Designing a nanobody against an Ancylostoma SCP-like protein

An isoleucine on a loop of the target, an SCP-like protein from the hookworm Ancylostoma, marks the place where the starting nanobody brings its framework and its CDR3 loop together. Nearby lie a target strand and a helical surface bearing both nonpolar and charged side chains. Nothing here is measured: the structures and outcomes all come from computational prediction.

Target sequence: MTDSVRNKFLNMNNEYRSLVALGKAADKLGGFAPRAAKMPKMKYECALEAIAMKHAKKCVYQHSADSTRPGIGENIFRVSIPNFDKTRAAQMASELWFGELKKFGVGQENKFTAKIRNRPKMPIGHYTQMVWDTTRTLGCAVVGCPQAGMTFAVCNYRPAGNYRDRLIYEKGNACSKCPHGSRCEQGLCVY

Starting nanobody: QVQLVESGGGSVQAGGSLRLSCAASGSIFQEFLLGWFRQAPGKEREGVAALFDAGSFTYYADSVKGRFTVSLDNAKNTVYLQMNSLKPEDTALYYCAALMVGPSDDGWTVPTAYWGQGTQVTVSA

Residues are numbered sequentially along each chain, without an antibody numbering scheme. The isoleucine is target Ile81, and the binder's CDR3 backbone hydrogen-bonds to the neighbouring Arg78 and Ser80. Each design makes one substitution in the incumbent, the best design so far.

1. Binder Phe52, in CDR2, rests against Met92 and Leu96 on a target helix. What is the expected binding outcome of F52M? Prediction: probably much diminished binding. The model finds no reliable placement for the variant. Methionine is also nonpolar, so the broad, rigid ring may be what suits this surface. Phe52 stays.

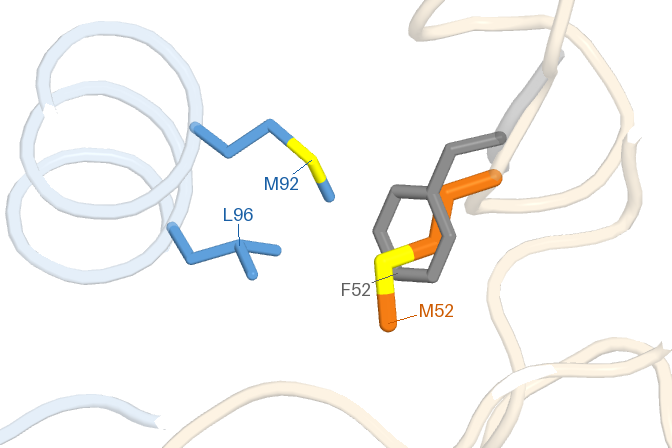
F52M beside target Met92 and Leu96, with the old side chain in gray, the new one in orange and target residues in blue. Each close-up shows one of several predicted models, with close polar atoms joined by dashes; the text counts only contacts that most of the models share.

2. Binder Leu99, in CDR3, touches target Val79 and Ile81. Would the L99Y variant bind the target less well than the incumbent? Prediction: yes, far less well. The complex is too uncertain for new contacts to be read. A long ring tipped with a hydroxyl plausibly fits these aliphatic partners less neatly than leucine, which is kept.

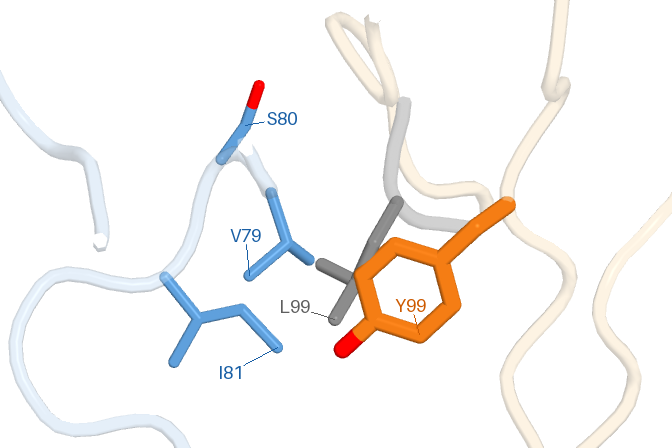
L99Y with target Val79, Ser80 and Ile81.

3. Binder Ala113, in CDR3, only grazes target Ser80. Is the A113P variant a stronger binder than the incumbent? Prediction: no, much weaker. No convincing bound arrangement emerges, and so slight a contact does not explain the loss. Proline restricts the backbone and removes its amide hydrogen, which could distort the loop. Ala113 remains.

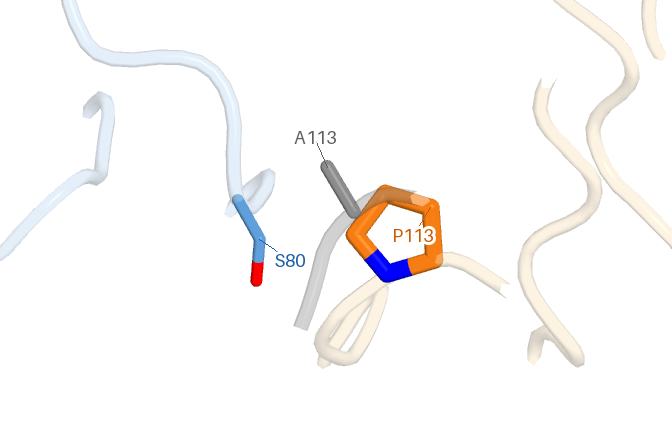
A113P next to target Ser80.

4. Binder Val101, in CDR3, nestles among target Phe77, Val79 and Met92, where strand meets helix. How is V101W expected to affect binding? Prediction: probably a large decrease. The variant cannot be positioned with confidence. A space that suits a small branched side chain likely has no room for an indole, and valine is retained.

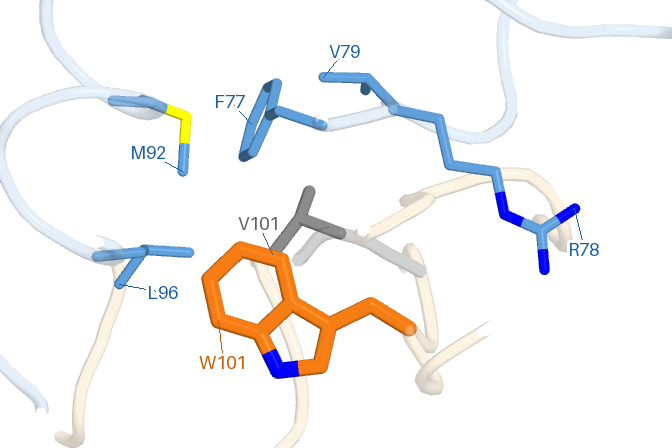
V101W laid onto the earlier design's pose, with target Phe77, Arg78, Val79, Met92 and Leu96.

5. Asparagine is close in size to binder Leu99, which lies against target Val79 and Ile81. Would the L99N variant bind less well than the incumbent? Prediction: yes, by a wide margin. The model settles on no dependable complex. These target side chains offer an amide no hydrogen bonds, so similar size is apparently not enough. The starting design is still the incumbent.

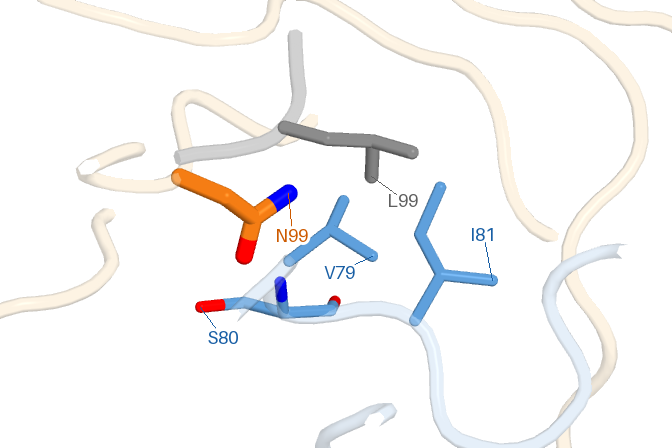
L99N with target Val79, Ser80 and Ile81.

6. Binder Pro103, in CDR3, contacts target Leu96, Trp97 and His126. Is the P103I variant a stronger binder than the incumbent? Prediction: yes, much stronger. Ile103 keeps those partners and adds target Phe77 and Glu100, while its backbone hydrogen-bonds to target Tyr61 and His126. Elsewhere, binder Asp105 now touches target Gln62 and hydrogen-bonds to the backbone of His63, and binder Pro111 meets target Arg78. Isoleucine probably fills this largely nonpolar pocket better, and removing the proline ring frees a backbone amide and may let the loop settle. This design becomes the incumbent.

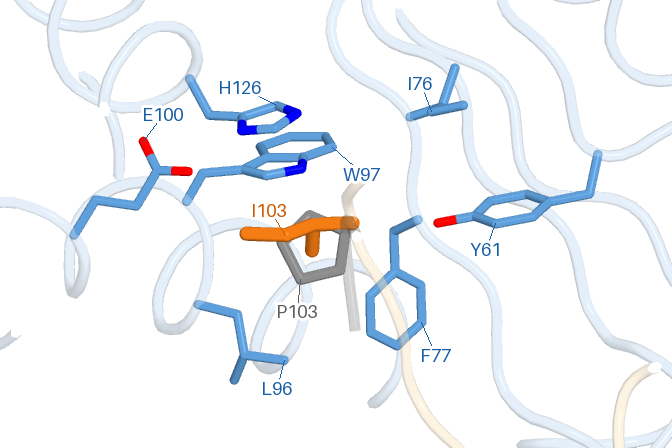
P103I among target Tyr61, Phe77, Leu96, Trp97, Glu100 and His126.

7. Binder Ile103 now lies against target Phe77, Leu96, Trp97, Glu100 and His126. What is the expected binding outcome of I103E? Prediction: probably greatly diminished binding. There is no trustworthy pose to inspect. Burying a carboxylate among nonpolar groups is costly, and target Glu100 could repel it as well. Ile103 stays.

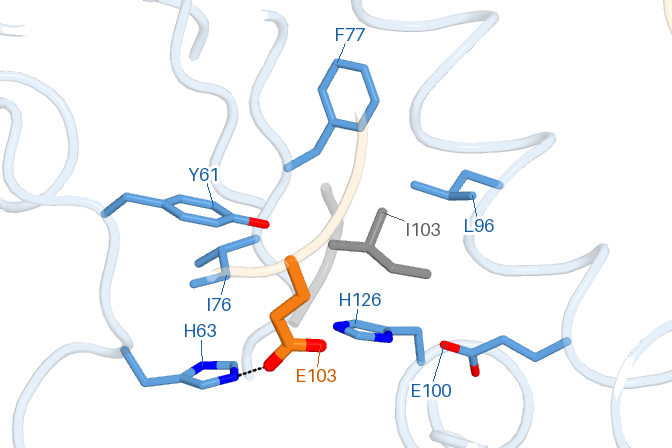
I103E among target Tyr61, His63, Phe77, Leu96, Glu100 and His126.

8. Binder Pro111, in CDR3, leans on target Arg78 and Ser80. Would the P111L variant bind less well than the incumbent? Prediction: yes, far less well. Its position on the target is left unresolved. This proline may hold a useful bend in the loop, or leucine may be too bulky here. The substitution is dropped.

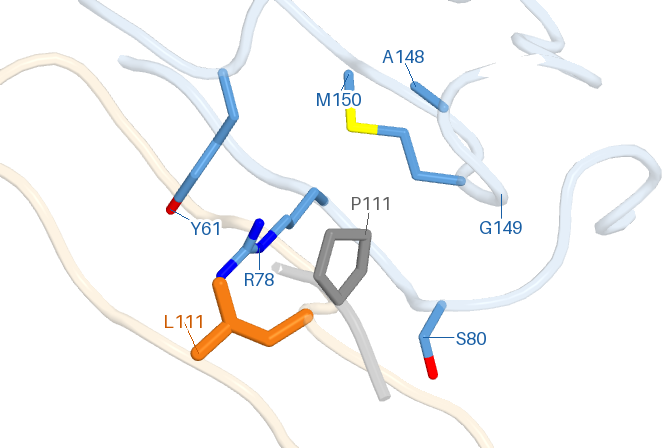
P111L laid onto the earlier design's pose, with target Tyr61, Arg78, Ser80, Ala148, Gly149 and Met150.

9. Binder Leu99 still spans target Val79 and Ile81, and valine is one carbon shorter. Is the L99V variant a stronger binder than the incumbent? Prediction: no, much weaker. Val99 touches target Ser80 and Ile81 but misses Val79. Binder Asp105 also loses target Gln62 and His63, and binder Pro111 loses target Arg78. Leucine's reach seems to help seat the rest of CDR3, and it is kept.

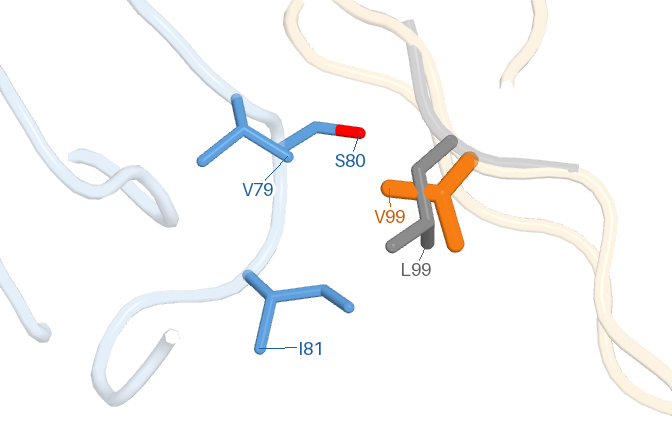
L99V with target Val79, Ser80 and Ile81.

10. Binder Ile103 fills the pocket around target Phe77, Leu96 and Trp97, with backbone hydrogen bonds to target Tyr61 and His126. What should I103S do to binding? Prediction: probably reduce it sharply. No credible complex results. Serine has the same backbone amide, which suggests that the amide alone is insufficient and that nonpolar bulk matters. Isoleucine remains.

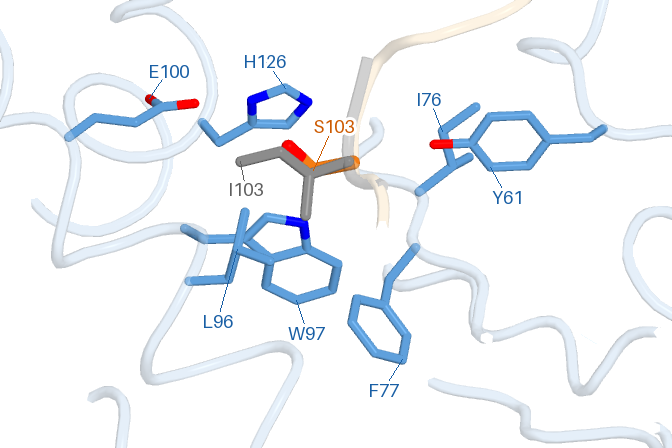
I103S among target Tyr61, Phe77, Leu96, Trp97, Glu100 and His126.

11. Binder Trp108, in CDR3, touches target Arg78 and Ser80 in the starting design but has no lasting target contact in the incumbent. Would the W108T variant bind less well? Prediction: no, it would bind better. Thr108 has no consistent target partner either. Binder Val101 regains contact with target Phe77, while binder Ile103 loses target Glu100. The contacts offer no clear explanation, though removing a bulky ring may let the loop adjust. W108T is carried forward with P103I.

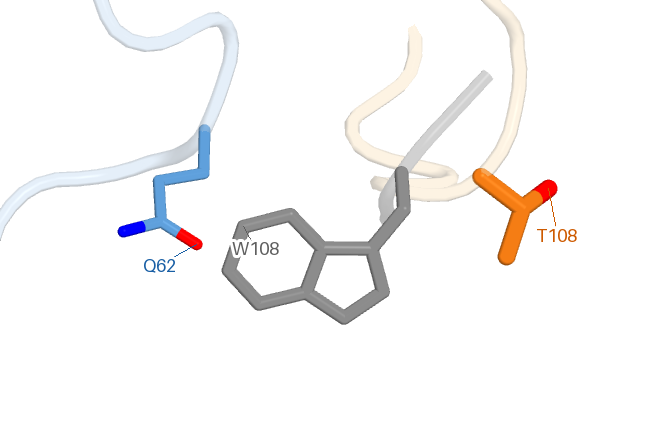
W108T with target Gln62.

12. With Thr108 in place, binder Pro111 rests on target Ser80. Is the P111L variant a stronger binder than this incumbent? Prediction: no, much weaker. Again the model cannot place the nanobody reliably. The same result in both backgrounds supports the inference that proline's compact ring or backbone constraint matters here. Pro111 stays.

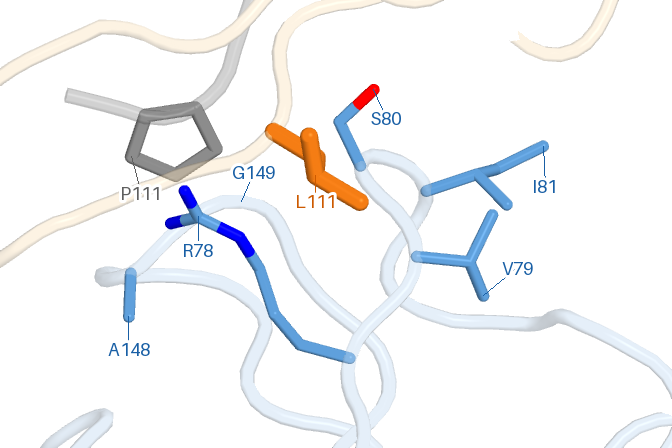
P111L laid onto the earlier design's pose, with target Arg78, Val79, Ser80, Ile81, Ala148 and Gly149.

13. Binder Met100, in CDR3, hydrogen-bonds to target Ser80 through its backbone. What is the expected binding outcome of M100E? Prediction: probably about unchanged binding. Glu100 preserves the backbone bonding and adds a salt bridge to target Arg78. The attraction may only repay the cost of taking water away from the charges. The incumbent keeps Met100.

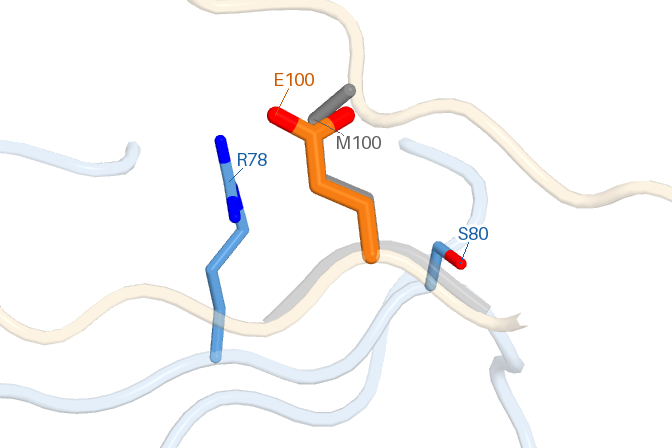
M100E with target Arg78 and Ser80.

14. The backbone of binder Thr109, in CDR3, hydrogen-bonds to target Arg78. Would the T109D variant bind less well than the incumbent? Prediction: no, about as well. Despite its charge, Asp109 makes no persistent target contact. Binder Pro111 gains target Gly149, while binder Asp105 stops resting against target His63. These small shifts may cancel, and Thr109 is retained.

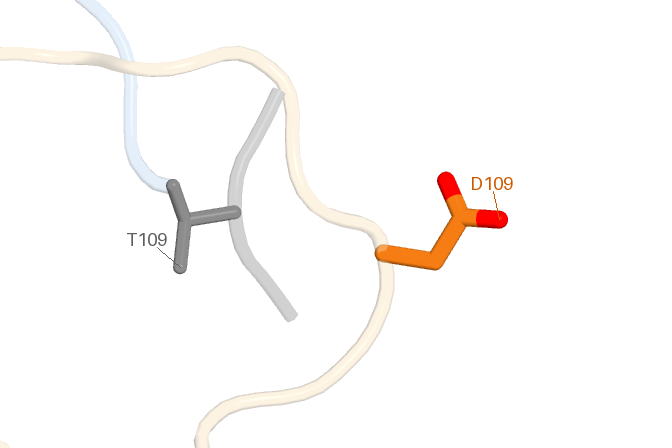
T109D with the old binder laid onto the new pose and no target residue close enough to draw.

15. Phenylalanine offers a wholly nonpolar ring where binder Leu99 meets target Val79 and Ile81. Is the L99F variant a stronger binder than the incumbent? Prediction: no, weaker. Phe99 keeps Ile81 but loses Val79. Binder Phe37 also parts from target Ile81, binder Phe57 moves from target Glu95 to Arg88, and the backbone of binder Tyr60 loses its hydrogen bond to Arg88. The ring probably nudges the nanobody out of position, suggesting that shape matters as well as nonpolar character. Leu99 stays.

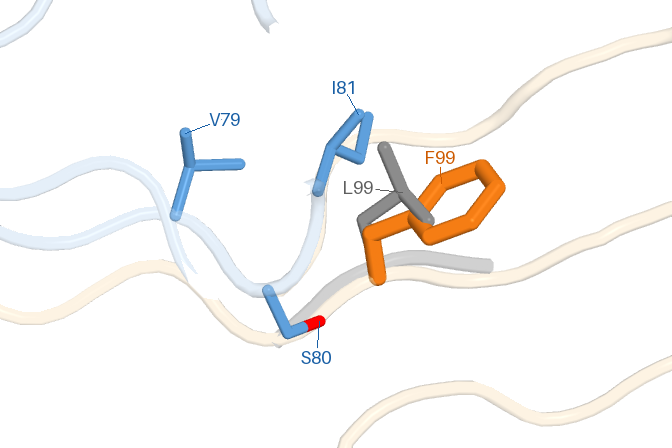
L99F with target Val79, Ser80 and Ile81.

The best design overall carries P103I and W108T. It is predicted to bind far better than the starting nanobody, with moderate confidence in the modelled interface.

Final nanobody: QVQLVESGGGSVQAGGSLRLSCAASGSIFQEFLLGWFRQAPGKEREGVAALFDAGSFTYYADSVKGRFTVSLDNAKNTVYLQMNSLKPEDTALYYCAALMVGISDDGTTVPTAYWGQGTQVTVSA

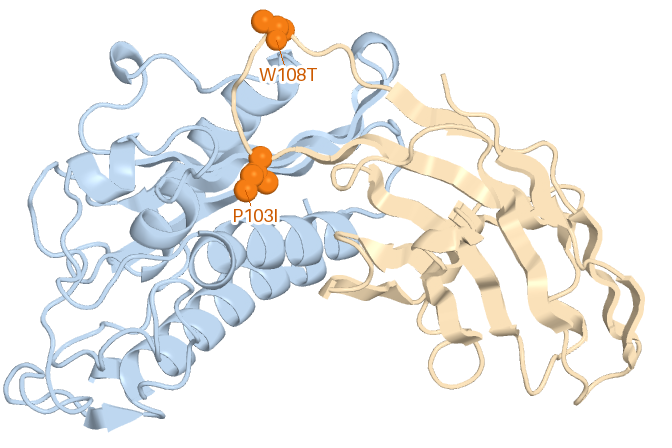
The final complex, with the target in pale blue, the binder in pale orange and the side chains changed by P103I and W108T as orange spheres.

For this target, the predictions favor a CDR3 that follows the target strand and places closely fitted aliphatic side chains beside it. Binder Leu99 spans target Val79 and Ile81, and the small Val101 fits among target Phe77, Val79 and Met92. Binder Ile103 fills the pocket formed by target Phe77, Leu96, Trp97 and His126. The backbone of binder residues 100 and 102 pairs with target Ser80 and Arg78, respectively.

Around this core, the models favor an aromatic ring at binder position 52 against target Leu96, proline at 111, and threonine over tryptophan at 108. Binder Phe37 and Trp115 flank target Ile81, binder Leu33 covers target Phe84 and Met92, and binder Tyr59 hydrogen-bonds to target Glu95, although no substitution tests these roles.

The predictions argue against shorter, polar or aromatic replacements at binder position 99, great bulk at 101, an acidic or small polar side chain at 103, and proline at 113. Acidic residues at 100 or 109 are tolerated but bring no expected gain in binding, even where a salt bridge forms.